Mutations in a minibinder against lumazine-binding protein

The target was lumazine-binding protein from Rhodobacterales.

Target sequence: MMKSVDQYSEIVATVRDYVEGMCNADAEKLRRVMHPKACSIGHFEGGLEWDDTEAFIAVVADMVENPDPDPWFRIKSIHMVGDMASVQIENYWLGMLFDDMLTLLKHNGAWMIVSKVFYQHPS

Starting binder sequence: EESFNFTFDGDAVYLEDNGRLQLKFRSVEELEEFLERLEEGDDDDFSEEMVEILEFALELYEEYLRRRR

This is the structural model for those sequences.
């Protein structure tokens, strides 16, 4: 039987892998932690983005020029009920500050991101 | 079953268990002292699983404070 503390640990690991994948253009890592039907949604530079996982990976690959081996992020909250969770983080991506609200679902034995809604902080 | 919500705000951490229990710690030391008291024999309201979750919360709280801006 998997203990509840293991679920939080797995959720945190999924979020960390997401941040690392996004900051290093690591498509394999992003595919591992984002459900194929996940969406990344928000206003970037004033324009609405509504990308599925592969579209998001393509944007990351296009924009990340220099890998960041120790990306800065911090978790502001974790809410979990059963096989569902939400996590809010702050992170820097390409020198821009974002808040991401991540919704996760435990699916086929793995915690996966199924939604990201982000807010780009003014510079 | 057991689910805690974790919220970090300023230097504090808030932990909530489906409305039955609300905890606030203003420092790592406060949470450490709380855990020490639970481990010394006051576990009527806290299961072993809840103690393990609080120990994980301590690790997360230390990380949150280290990454403060």
């Amino acid at each position: 039987m998997m203990k509840s503390v293991d679920q939080y640990s797995e959720i945190v690991a999924t979020v960390r892998d997401y941040v690392e994948g996004m900051c290093n253009a690591d498509a394999e890592k992003l595919r591992r932690v984002m459900h194929p039907k996940a969406c990344s949604i928000g206003h970037f530079e004033g324009g609405l983005e509504w990308d599925d996982t592969e579209a998001f990976i393509a944007v990351v690959a296009d924009m990340v020029e220099n890998p960041d081996p120790d990306p800065w992020f911090r978790i502001k909250s974790i809410h979990m009920v059963g096989d569902m969770a939400s996590v809010q983080i702050e992170n820097y991506w390409l020198g821009m500050l974002f808040d991401d609200m991540l919704t996760l679902l435990k699916h086929n034995g793995a915690w996966m991101i199924v939604s990201k809604v982000f807010y780009q902080h003014p510079s | 079953e057991e689910s805690f919500n974790f919220t970090f705000d300023g230097d504090a951490v808030y932990l909530e268990d489906n409305g039955r229990l609300q905890l606030k710690f203003r420092s790592v030391e406060e949470l450490e002292e709380f855990l020490e008291r639970l481990e010394e024999g006051d576990d009527d309201d806290f299961s072993e699983e809840m103690v393990e979750i609080l120990e994980f919360a301590l690790e997360l709280y230390e990380e949150y404070l280290r990454r403060r801006r």

Structures and changes in binding alike were predicted by computer, not measured in the laboratory.

1. The variant F6Y/R67M was evaluated and predicted to bind far more weakly than the starting sequence. In the binder's first strand, Tyr6 kept the backbone hydrogen bond to target Ile78 but no longer packed against it. In the second helix, Met67 gained packing with target Trp72 and lost arginine's hydrogen bond to the target Phe73 backbone. Neither mutation could be blamed separately, and both were discarded.

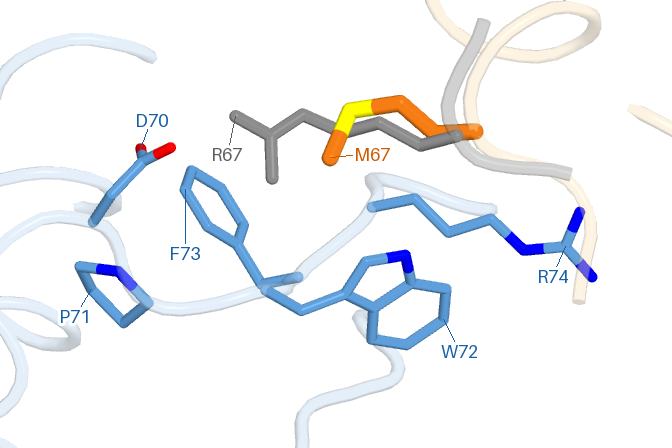
R67M, with the old side chain in gray, the new one in orange and target residues Asp70 to Arg74 in blue. Dashes in these pictures mark polar contacts in a single prediction; the text goes by what most predictions agree on, which may be fewer bonds.

2. Owing to F4Y, the complex was predicted to weaken. This binder loop residue kept its backbone hydrogen bond to target Tyr8 and now also rested against that residue. The added contact did not explain the decline, and the parent sequence was retained.

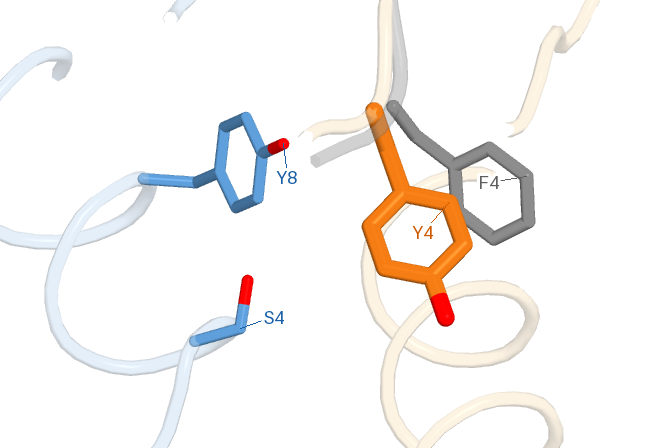
F4Y beside target Ser4 and Tyr8.

3. The mutation R67P was made in the binder's second helix, and the computed outcome was a decline in binding. Arginine had hydrogen-bonded to target Trp72 and Phe73 and lain against Arg74, whereas proline only grazed Trp72. A new salt bridge from binder Glu63 to target Arg16 apparently did not compensate. Proline has no hydrogen-bond donor and may also have disturbed the end of the helix.

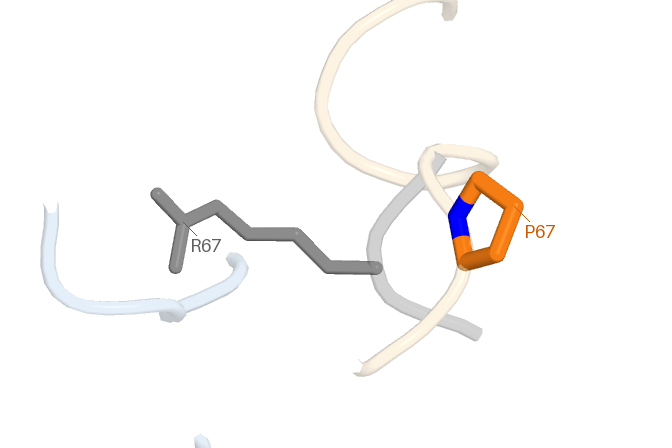
R67P, with the old binder superimposed on the new pose and no target residue near enough to draw.

4. In the variant I53M/Y64N, predicted binding was greatly diminished. Within the binder's second helix, Met53 reached target Val5 as well as Tyr8, while Asn64 stayed against target Arg74 and added a hydrogen bond to the Ile75 backbone. However, binder Phe56 lost target Val12, and binder Arg67 gave up its bond to target Phe73 and approached the like-charged Arg16. These shifts may have outweighed the gains.

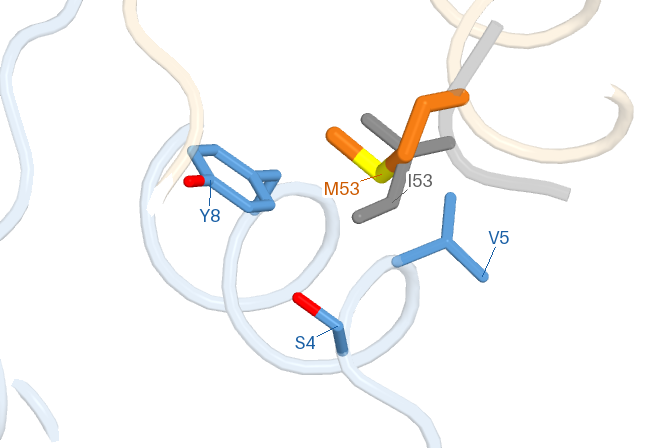
I53M with target Ser4, Val5 and Tyr8.

5. As far as modelled binding went, F6G/E49K was highly detrimental. In the parent sequence, Phe6 had packed against target Tyr8 and Ile78, and Glu49, in the second helix, had hydrogen-bonded to target Ser4. The variant could not be placed reliably on the target. Glycine plausibly removed hydrophobic packing and loosened the strand, but its effect was not separated from the charge reversal.

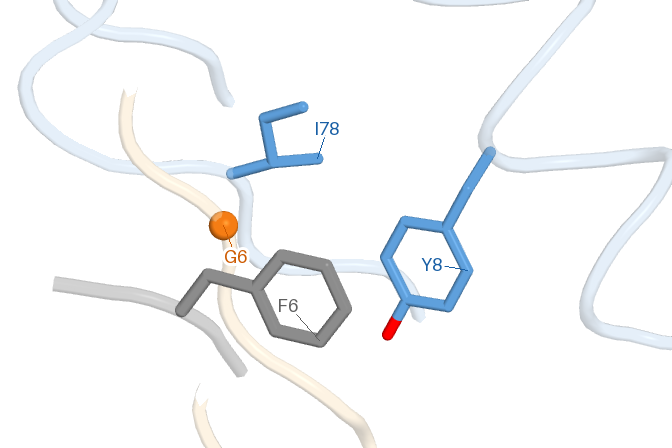
F6G next to target Tyr8 and Ile78.

6. The complex formed by the target and the binder bearing Y64F was predicted to be far looser than with the parent sequence. Phenylalanine lay against target Arg74 just as tyrosine had, so the contacts offered no explanation. Since only the hydroxyl was removed, that group presumably mattered at this helical position.

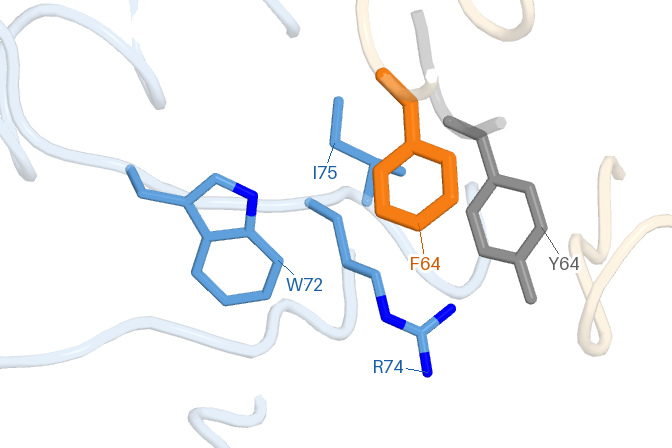
Y64F among target Trp72, Arg74 and Ile75.

7. On evaluation, the F8D binder was expected to bind much more weakly than the parent sequence. Phe8, in the first strand, had paired its backbone with target Lys76 and packed against that residue. With aspartate, no dependable arrangement of the complex emerged. Although a lysine might seem to invite an acidic partner, aspartate is a poor strand former and probably could not replace a hydrophobic side chain.

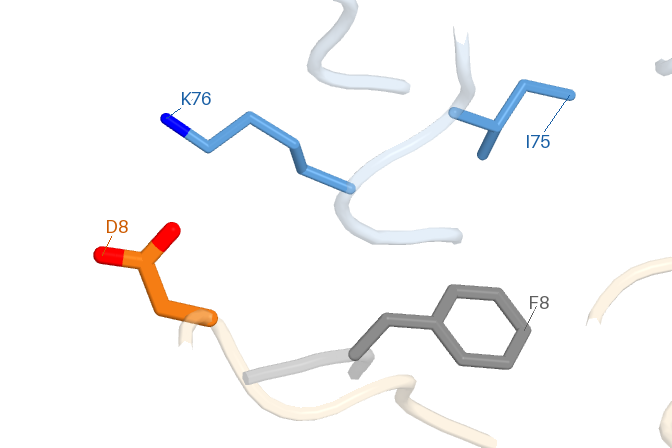
F8D near target Ile75 and Lys76, with the variant superimposed on the earlier design's pose.

8. With F8I, the modelled complex stayed about as strong as before. Binder Ile8 kept the backbone hydrogen bond to target Lys76 but gave up the packing against it. This suggested that the aromatic ring was dispensable if a hydrophobic, strand-favoring residue maintained the pairing. Offering no clear gain, the mutation was not carried forward.

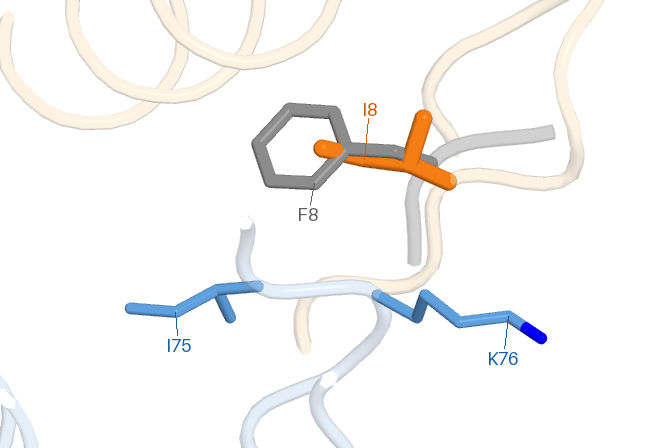
F8I alongside target Ile75 and Lys76.

9. The binder was changed by F6M/R68W, and the predicted result was a steep decline in binding. Met6 retained contact with target Tyr8 and the backbone bond to Ile78, though not the Ile78 packing. In the binder's terminal loop, Arg68 had only brushed target Arg74, whereas Trp68 settled against Trp72. Meanwhile binder Arg67 lost its hold on target Phe73 and Arg74. The bulky tryptophan may have displaced its neighbor, but either mutation could have been responsible.

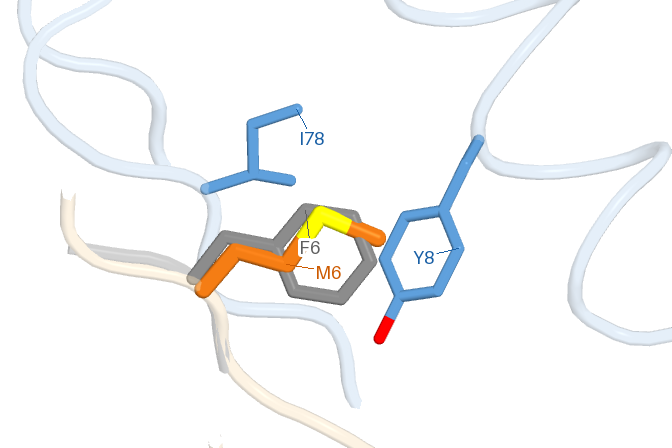
F6M with target Tyr8 and Ile78.

10. For the variant S3H/F8H, computed binding was sharply diminished. Ser3, in the binder's opening loop, had touched target Met80 and hydrogen-bonded to its backbone, while Phe8 had paired with target Lys76. The variant's position was too uncertain for new contacts to be assigned. Altering both ends of this segment may have undermined the strand pairing.

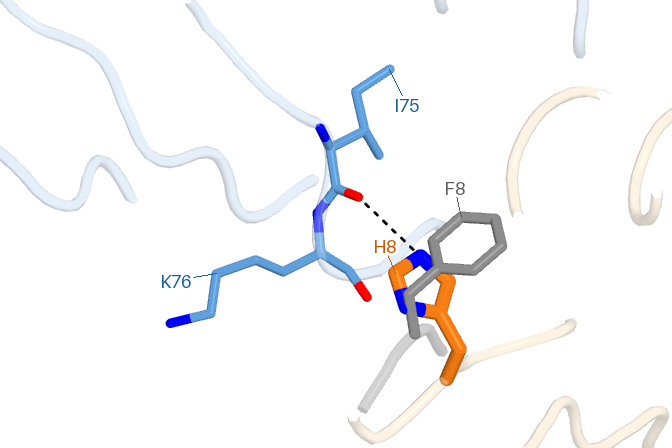
F8H beside target Ile75 and Lys76.

11. In terms of predicted binding, F56P/R67K was detrimental. Binder Phe56 had spanned Val5, Tyr8, Ser9 and Val12 on the target helix, whereas proline reached only Val5 and Tyr8. Binder Lys67 preserved the hydrogen bond to the target Phe73 backbone. Reduced hydrophobic coverage and a proline within the binder's helix were plausible causes, although neither mutation was tested alone.

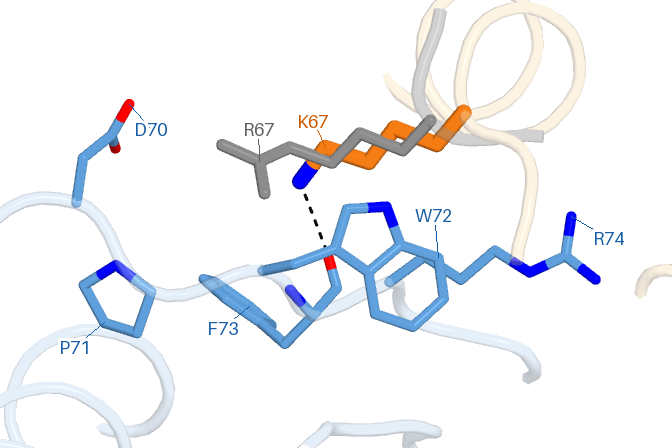
R67K with target residues Asp70 to Arg74.

12. The complex with the binder bearing F4H was modelled as looser than that of the parent sequence. His4 added packing and a hydrogen bond with target Tyr8, and paired with the target Met80 backbone. Yet binder Glu49, Glu52 and Ile53 lost their packing against target Ser4, Val5 and Tyr8, respectively. The loop's gains may have come at the helix's expense.

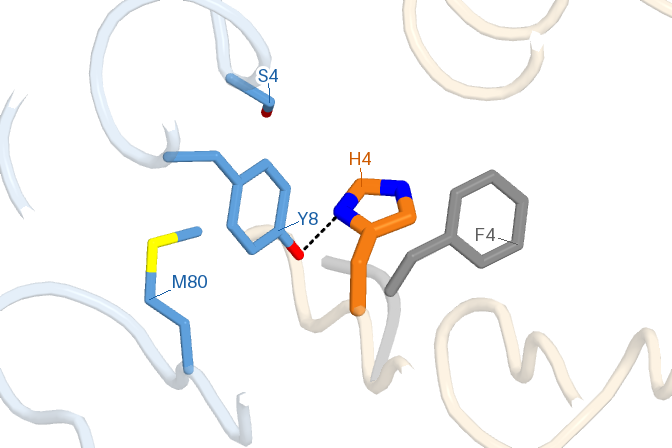
F4H among target Ser4, Tyr8 and Met80.

13. The variant R67F/R69Q was evaluated, and its predicted binding was weaker than that of the parent sequence. Binder Phe67 leaned on target Trp72 but lacked arginine's hydrogen bonds and its contact with target Arg74. At the binder's terminus, Gln69 made no lasting contact where arginine had lain against target Trp72 and Tyr92. Either loss could have contributed.

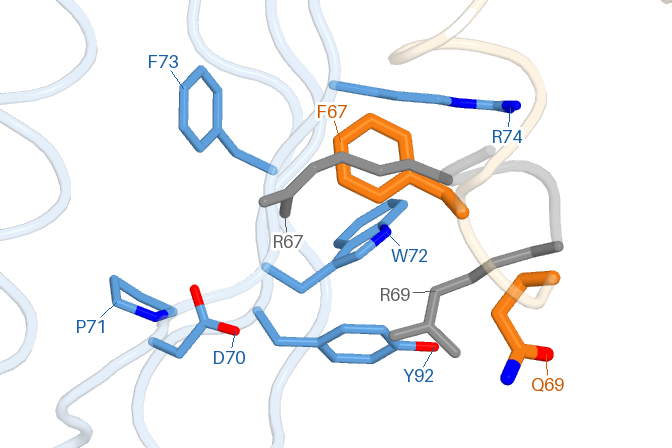
R67F/R69Q with target residues Asp70 to Arg74 and Tyr92.

14. Owing to F4I, the complex was predicted to strengthen. Binder Ile4 made the same backbone hydrogen bond to target Tyr8 as phenylalanine, so its contacts did not account for the gain. Taken with the tyrosine and histidine variants, the result suggested that a branched aliphatic side chain suited this loop better than a ring. This variant became the parent sequence.

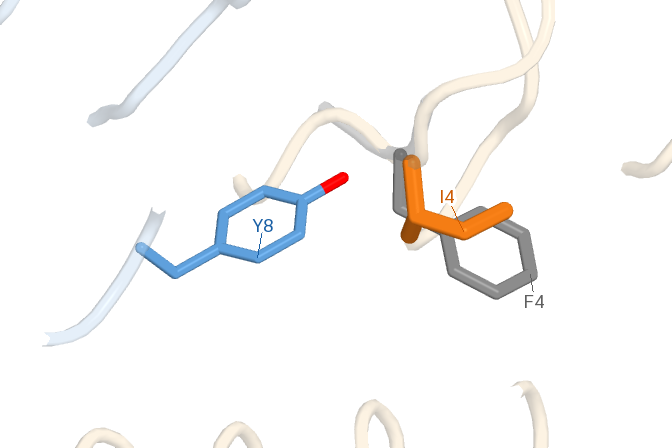
F4I next to target Tyr8.

15. The mutation Y64N was made in the new parent sequence, and the computed outcome was a large decline in binding. Asn64 again stayed against target Arg74 and bonded to the Ile75 backbone. Binder Arg67 again approached target Arg16, while binder Arg69 lost a salt bridge to target Glu90 and packing with Leu97. Together with Y64F, this suggested that the whole tyrosine side chain was needed, perhaps to position the end of the helix. Tyr64 was retained.

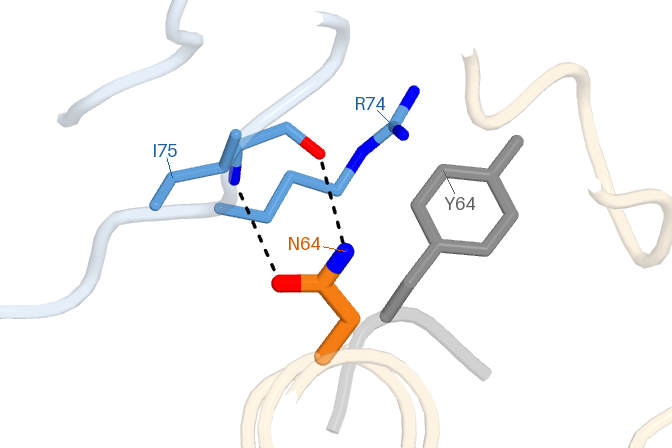
Y64N beside target Arg74 and Ile75.

16. In the variant E1K/F6I, predicted binding was enhanced. Binder Lys1 packed against target Met1, where glutamate had made no persistent contact. Binder Ile6 kept the packing with target Tyr8 and the backbone bond to Ile78, and binder Thr7 gained a hydrogen bond to target His79. Packing with target Ile78 was lost, as with tyrosine and methionine, so that loss alone was unlikely to explain the earlier declines. Isoleucine's preference for strands may have helped, but the credit could not be divided. Both mutations were carried forward.

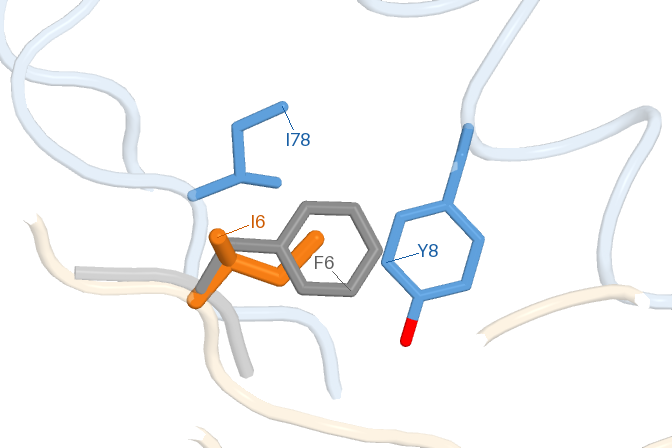
F6I with target Tyr8 and Ile78.

17. As far as modelled binding went, E49P was beneficial. Binder Glu49 had packed against and hydrogen-bonded to target Ser4, whereas proline had no stable contact, and binder Glu2 and Ile53 also lost touch with that serine. These losses did not explain the improvement. Proline is often accommodated near the start of a helix and may have stiffened this part of the binder. The mutation was kept.

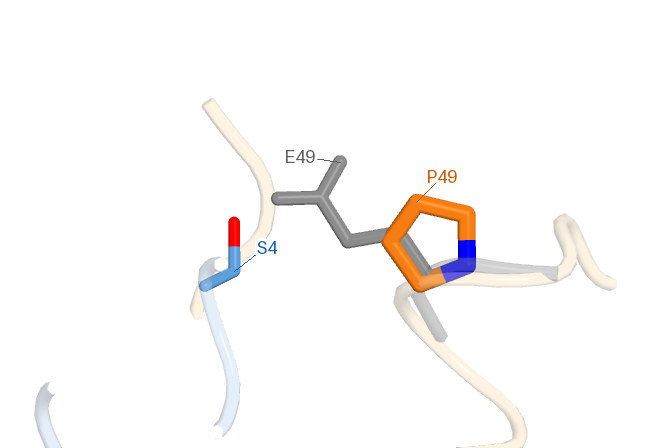
E49P near target Ser4.

The best design carried E1K/F4I/F6I/E49P. It was predicted to bind far better than the starting binder, with a confidently modelled interface.

Final binder sequence: KESINITFDGDAVYLEDNGRLQLKFRSVEELEEFLERLEEGDDDDFSEPMVEILEFALELYEEYLRRRR

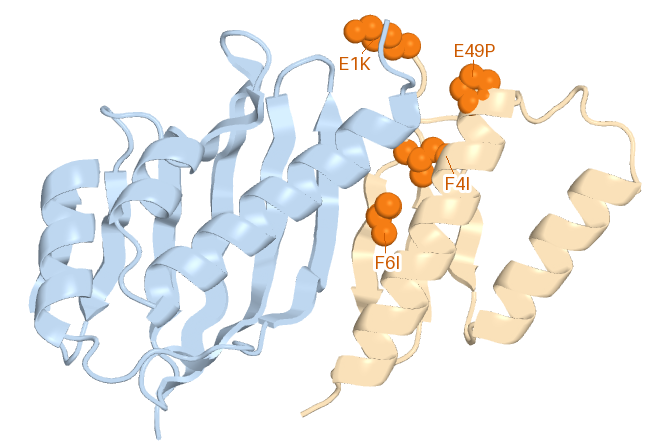
The whole final complex, with the target in pale blue, the binder in pale orange and the side chains that differ from the start as orange spheres.

Overall, the predictions favored a binder strand that paired with the target's backbone at Lys76 and Ile78, with binder Ser3 and Asn5 bonding to target Met80. The preferred binder side chains there were hydrophobic: isoleucine at position 4, isoleucine at 6 (tested only with Lys1), and phenylalanine or isoleucine at 8. Along the binder's second helix, nonpolar Ile53 and Phe56 covered the target helix around Val5 and Tyr8, Leu60 met target Ile75 and Ile78, and Glu52 formed a salt bridge with target Lys3. Farther along, the predictions favored keeping binder Tyr64, Arg67 and Arg69 against the target surface around Trp72, Arg74 and Tyr92.

They disfavored tyrosine or histidine at binder position 4, aspartate at 8, phenylalanine or asparagine at 64, and proline at 67. Glycine at 6 and proline at 56 also fared poorly, though only in paired mutations, whereas proline was favored at 49. Added contacts were an unreliable guide to predicted binding, particularly when existing ones were lost elsewhere.